Side-chain edits in an antibody Fv against a Rhodococcus ANTAR domain-containing protein

The binder covers a largely helical surface of this ANTAR domain-containing protein from Rhodococcus, along with neighbouring loops, where acidic side chains lie among hydrophobic ones. Every structure and binding effect described here comes from computation, with none measured in the laboratory.

Target sequence: MTIEAHRDTRATRHLSALDAAIQILITARGSSYSADQAFDELLDSSMRHQVDVGDLAEALADLADGMHPDADDHRRARDVATREWGALLPGDTG

Starting Fv: VH: QVQLQQSGPELVRPGVSVKISCKGSGYTFTNSHTHWVKQSHAESLEWIGVINPKTGTTNYNQKFKDKATMTVDISSSTAYLELARLTSEDSAIYYCARFEFGKGFGDYWGQGTLVTVSS VL: DIVMTQTPKFLLVSAGDKVTITCKASQSIEFVLTWYQQKPGQSPKLLIYYASRRYTGVPDRFTGSGYGTDFTFTISTVQAEDLAVYFCQQMYKVHYTFGGGTKVEIK

Numbering runs sequentially along each chain. Binder residues are marked VH or VL, and unmarked residues belong to the target. Each mutant is compared with the parent sequence, meaning the best design up to that point.

The first mutant carries VH G104R in CDR-H3, where the glycine only grazes Leu43. It is expected to be a much weaker binder, and no reliable bound structure emerges. Arginine may be too large for this spot, or the loop may depend on the backbone freedom of glycine.

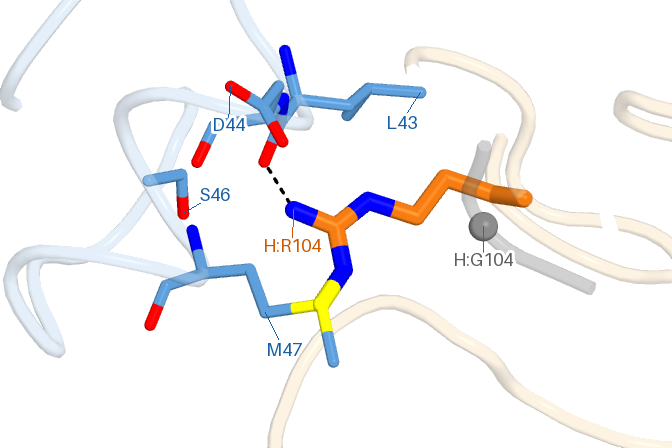
VH G104R is shown near Leu43, Asp44, Ser46 and Met47, with the old side chain gray, the new one orange and target residues blue. In every panel, a dashed line is a polar contact in that particular model; the description keeps to bonds found in a majority of the models.

The next mutant pairs VH F101P with VL F31L. VH Phe101 in CDR-H3 brushes Asp44, while VL Phe31 in CDR-L1 rests against Leu18, Ile22 and Phe39. The pair ranks far worse and cannot be placed on the target with confidence. Proline could distort the heavy-chain loop and leucine could underfill the hydrophobic patch, but their effects cannot be separated.

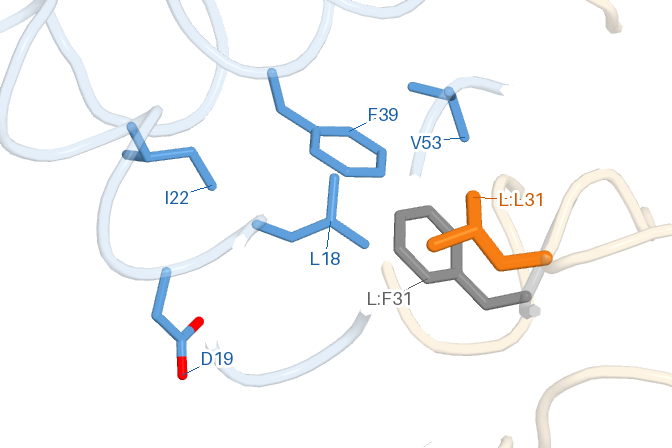
VL F31L is shown with Leu18, Asp19, Ile22, Phe39 and Val53.

VL E30I and VL R53Q come together. VL Glu30 in CDR-L1 hydrogen-bonds to Ser16 and leans on Leu18, and VL Arg53 in CDR-L2 forms a salt bridge with Asp36. The edits are predicted to impair binding severely, leaving the complex uncertain. Isoleucine has no side-chain hydrogen-bonding group and glutamine has no charge, so either polar link may be the costly loss.

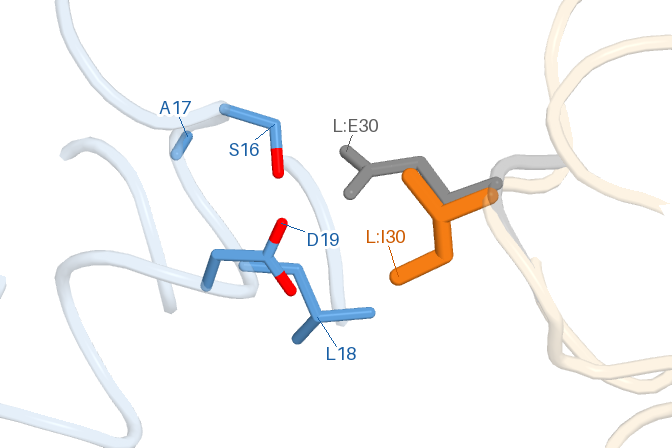
VL E30I, overlaid on the parent's pose, appears beside Ser16, Ala17, Leu18 and Asp19.

Another mutant combines VH H33M in CDR-H1 with VL Y96P in CDR-L3. The histidine lies against Met47, which the tyrosine touches only lightly. This mutant scores above the parent sequence and replaces it, carrying both edits forward. VH Met33 skims Met47 and Arg48, and VL Pro96 makes no lasting contact. Elsewhere, VL Val94 gains packing against Gln50 and Val51, while VH Lys103 loses its packing against Asp40. The benefit may come from CDR-L3 settling closer to the target, though neither edit can claim it alone.

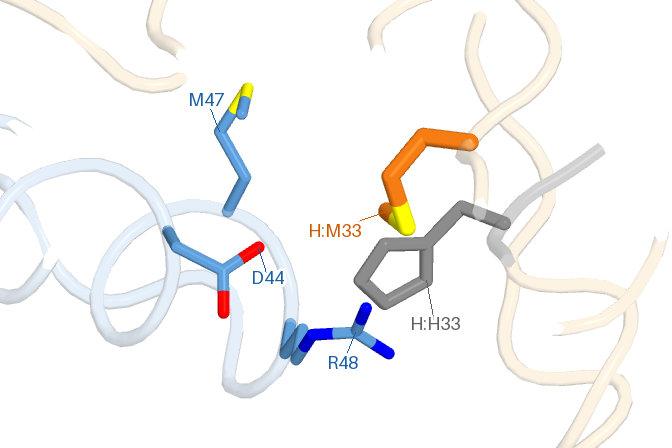
VH H33M is shown with Asp44, Met47 and Arg48.

VH G104S is then joined with VL Y92R. The glycine now sits at the fringe of Asp40, Leu43 and Met47, and VL Tyr92 in CDR-L3 covers Val53 and Gly54. The mutant scores far below the parent sequence, with no dependable binding mode. Even serine may disturb the glycine position, and charged arginine seems a poor substitute for a ring on a nonpolar surface. Either could be responsible.

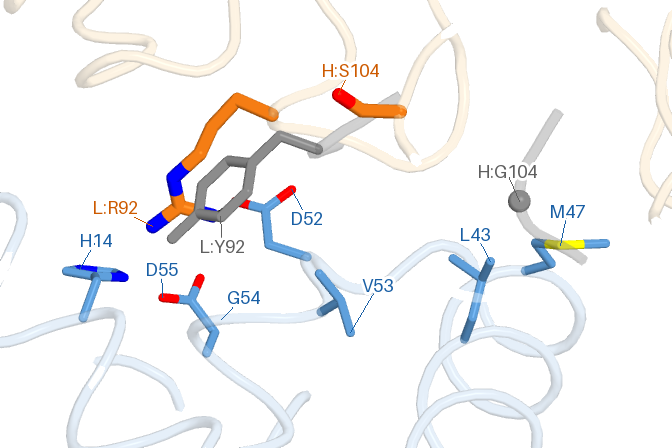
VL Y92R and VH G104S are drawn with His14, Leu43, Met47, Asp52, Val53, Gly54 and Asp55.

VL Y92G by itself removes the ring that lies over Val53 and Gly54. It is predicted to diminish binding sharply, and the Fv finds no convincing position. As a lone edit, it shows that this tyrosine matters in the model, probably by supplying packing and by keeping the loop less flexible than glycine would.

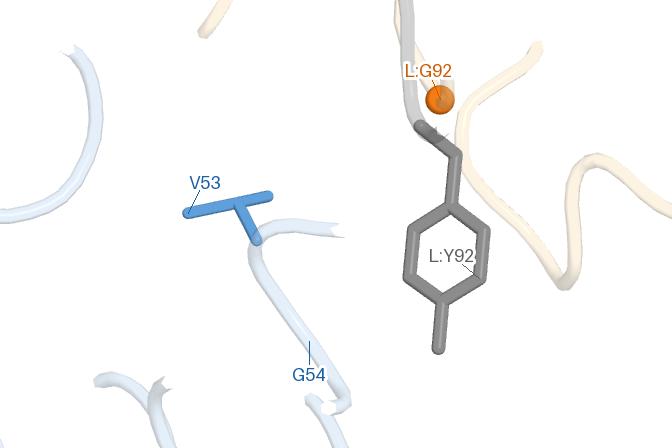
VL Y92G is shown next to Val53 and Gly54.

VH G102L adds a side chain to a CDR-H3 glycine whose backbone hydrogen-bonds to Asp44. The edit is predicted to improve binding and becomes part of the parent sequence. VH Leu102 packs against Asp44, and the backbone hydrogen bond is no longer seen. Leucine cannot pair with the charge, so the gain plausibly comes from covering more of the helix surface and restraining the loop.

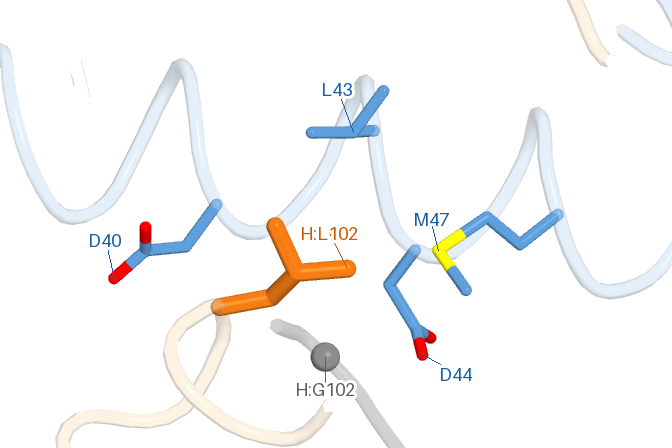
VH G102L, with the old binder overlaid on the new pose, is shown with Asp40, Leu43, Asp44 and Met47.

The following mutant has VL Y50D and VL V94I. VL Tyr50 in CDR-L2 contacts Phe39 and hydrogen-bonds to Asp40. VL Val94 nestles against Gln50 and Val51, with its backbone hydrogen-bonded to Asp52. The combination ranks far worse and yields no trustworthy complex. Aspartate would bring a negative charge close to Asp40, and isoleucine might crowd the target loop, but this mutant cannot distinguish the two.

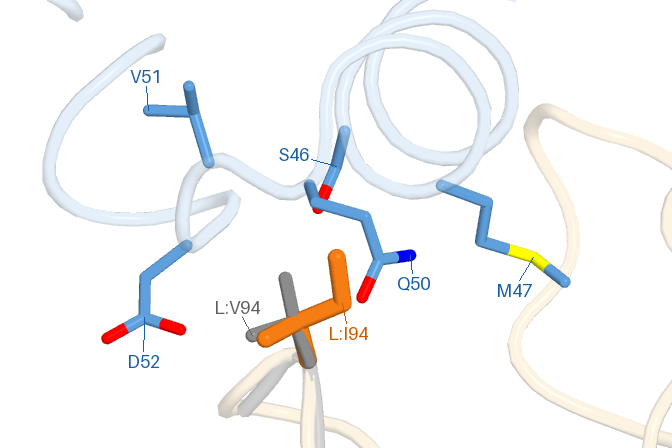
VL V94I, overlaid on the parent's pose, is drawn with Ser46, Met47, Gln50, Val51 and Asp52.

VH G104Y is combined with VL Y92G. In this parent the glycine has no persistent target contact, and the tyrosine rests on Val53. The mutant is expected to be a far weaker binder, and its placement is unresolved. Since VL Y92G was already very damaging alone, the result says little about tyrosine at VH position 104.

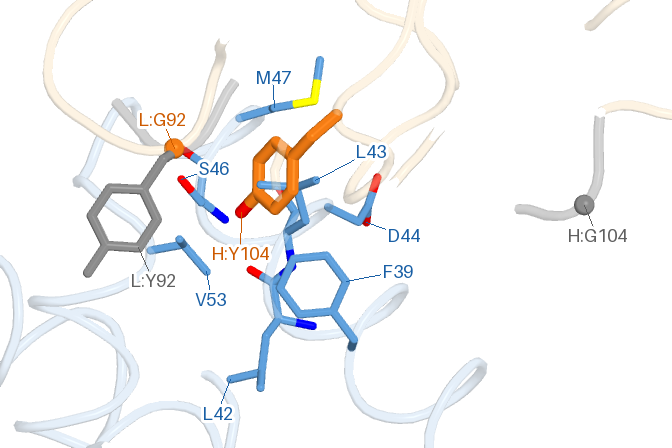
VH G104Y and VL Y92G, overlaid on the parent's pose, appear with Phe39, Leu42, Leu43, Asp44, Ser46, Met47 and Val53.

VL F31Q and VL K93S alter separate loops. The phenylalanine now meets His6, Leu18 and Phe39, while the CDR-L3 lysine lies along Asp52 and forms a salt bridge with it. Together the edits are predicted to impair binding greatly, and no clear bound arrangement remains. The mutant gives up both an aromatic contact and a charge pair, and either loss could contribute.

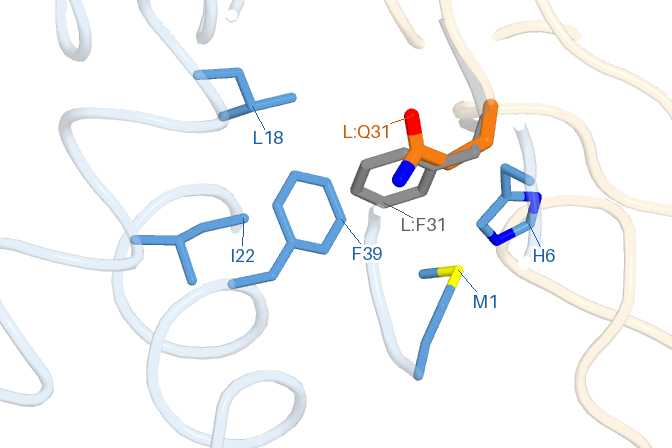
VL F31Q, overlaid on the parent's pose, is shown with Met1, His6, Leu18, Ile22 and Phe39.

VL Y92G returns as a single edit, now in the parent containing VH Leu102, where the tyrosine packs against Val53. It scores far below that parent, again without a credible complex. The added heavy-chain contact apparently cannot make up for the missing ring.

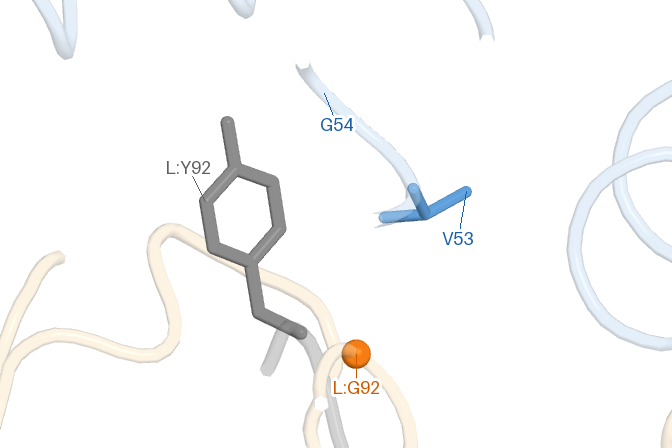
VL Y92G is drawn beside Val53 and Gly54.

VL Y92L with VL V94L puts leucine in place of both the tyrosine on Val53 and the valine that meets Gln50, Val51 and Asp52. This mutant ranks much worse, with no well-defined pose. Both positions stay hydrophobic, which suggests that shape matters at one or both of them.

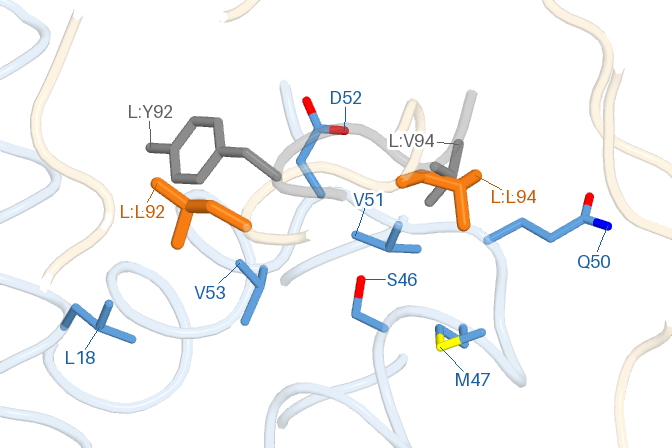
VL V94L and VL Y92L are shown with Leu18, Ser46, Met47, Gln50, Val51, Asp52 and Val53.

Also in CDR-L3, VL M91Y and VL K93N replace a methionine that touches Met47 and the lysine paired with Asp52. They are predicted to diminish binding heavily, and the model settles on no firm complex. Asparagine cannot keep the salt bridge, although a rigid tyrosine in place of flexible methionine could also be at fault.

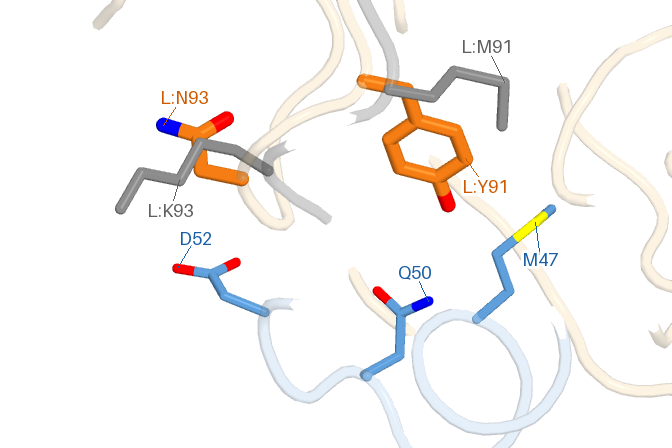
VL M91Y and VL K93N, overlaid on the parent's pose, appear with Met47, Gln50 and Asp52.

VL F31W enlarges the ring that contacts His6, Leu18 and Phe39. The mutant is expected to be a much weaker binder. Tryptophan keeps Phe39 and reaches Ile22, but no longer packs against His6 or Leu18. The larger ring seems to sit differently in the patch, though these contacts only partly explain so large a drop.

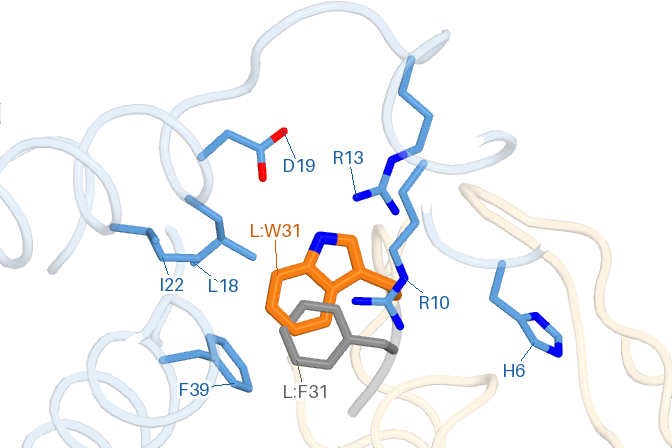
VL F31W is shown with His6, Arg10, Arg13, Leu18, Asp19, Ile22 and Phe39.

VL F31Q alone puts a polar amide in place of the same ring on His6, Leu18 and Phe39. It scores below the parent sequence. The pose shifts, and glutamine makes only glancing contact with Ser16 and Asp19. VL Met91 gains Leu43, and VL Glu30 escapes the nearby like charge of Asp19, but these changes apparently do not repay the lost hydrophobic packing. The decline is milder than with VL K93S included, which suggests that the lysine contributes in its own right.

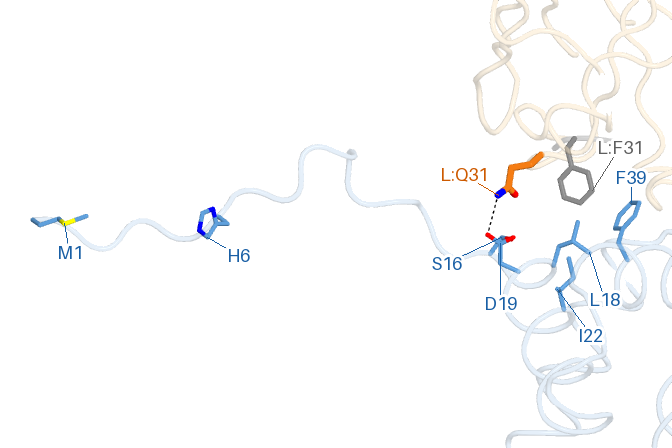
VL F31Q is drawn with Met1, His6, Ser16, Leu18, Asp19, Ile22 and Phe39.

VL Y50D alone replaces the tyrosine that packs against Phe39 and hydrogen-bonds to Asp40. It ranks far worse, and no binding mode is modelled with confidence. Loss of the ring and repulsion from Asp40 are the likely causes. This edit is enough to account for the earlier result with VL V94I, so the effect of that isoleucine remains unknown.

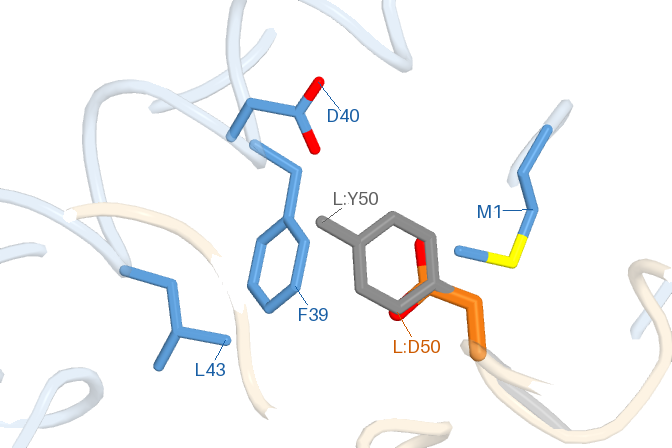
VL Y50D, overlaid on the parent's pose, is shown with Met1, Phe39, Asp40 and Leu43.

VL P96Y restores the starting tyrosine where proline makes no stable target contact. It is predicted to boost binding and is kept in the parent sequence. VL Tyr96 packs against Met47 and hydrogen-bonds to Gln50. VH His35 also gains contact with Met47, and VH Phe101 with Asp40 and Asp44. Tyrosine probably suits this site because its ring can cover methionine while its hydroxyl reaches glutamine. The result hints that the earlier gain came from VH H33M, although that edit is never tested alone.

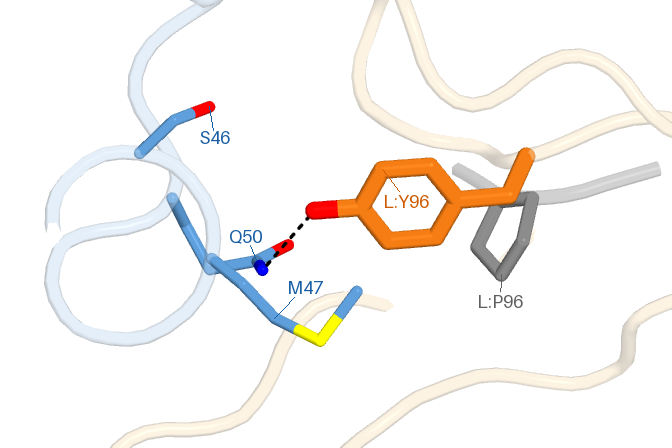
VL P96Y is shown with Ser46, Met47 and Gln50.

This mutant is the best design overall and differs from the start only by VH H33M and VH G102L. It is expected to be a much stronger binder than the starting Fv, and its interface is modelled with confidence.

Final Fv: VH: QVQLQQSGPELVRPGVSVKISCKGSGYTFTNSMTHWVKQSHAESLEWIGVINPKTGTTNYNQKFKDKATMTVDISSSTAYLELARLTSEDSAIYYCARFEFLKGFGDYWGQGTLVTVSS VL: DIVMTQTPKFLLVSAGDKVTITCKASQSIEFVLTWYQQKPGQSPKLLIYYASRRYTGVPDRFTGSGYGTDFTFTISTVQAEDLAVYFCQQMYKVHYTFGGGTKVEIK

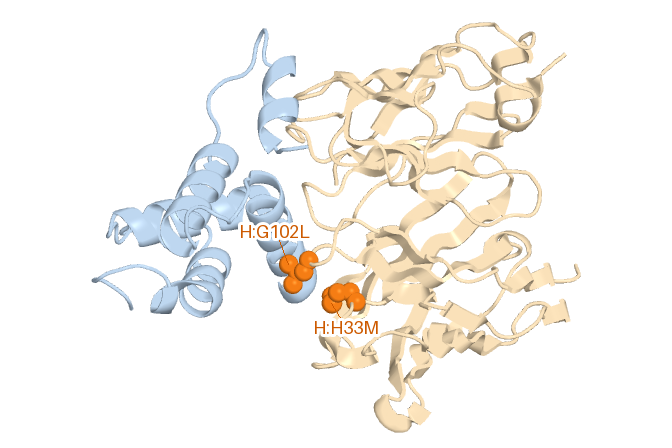
The whole final complex is shown with the target pale blue, the binder pale orange and side chains that differ from the start as orange spheres.

The predictions favor aromatic side chains of closely matched shape on this target's hydrophobic patches. The clearest cases are phenylalanine at VL 31 against Leu18 and Phe39, tyrosine at VL 50 against Phe39 and Leu43, and tyrosine at VL 92 over Val53 and Gly54. Met47 is surrounded by VH Met33, VH His35, VH Phe99, VH Phe101 and VL Tyr96, the last of which also hydrogen-bonds to Gln50. At VH 102, leucine against Glu41 and Asp44 is preferred to glycine.

The best model also keeps VL Lys93 paired with Asp52, VL Arg53 with Asp36, VL Glu30 with Ser16, and the backbone of VL Val94 with Asp52. These residues are changed only in double mutants, so their individual worth is less certain. The predictions argue against an acid at VL 50 near Asp40, tryptophan or glutamine at VL 31, glycine at VL 92 and proline at VL 96. VH 104 is safest left as glycine, since arginine is heavily penalized and no other replacement tried shows a benefit.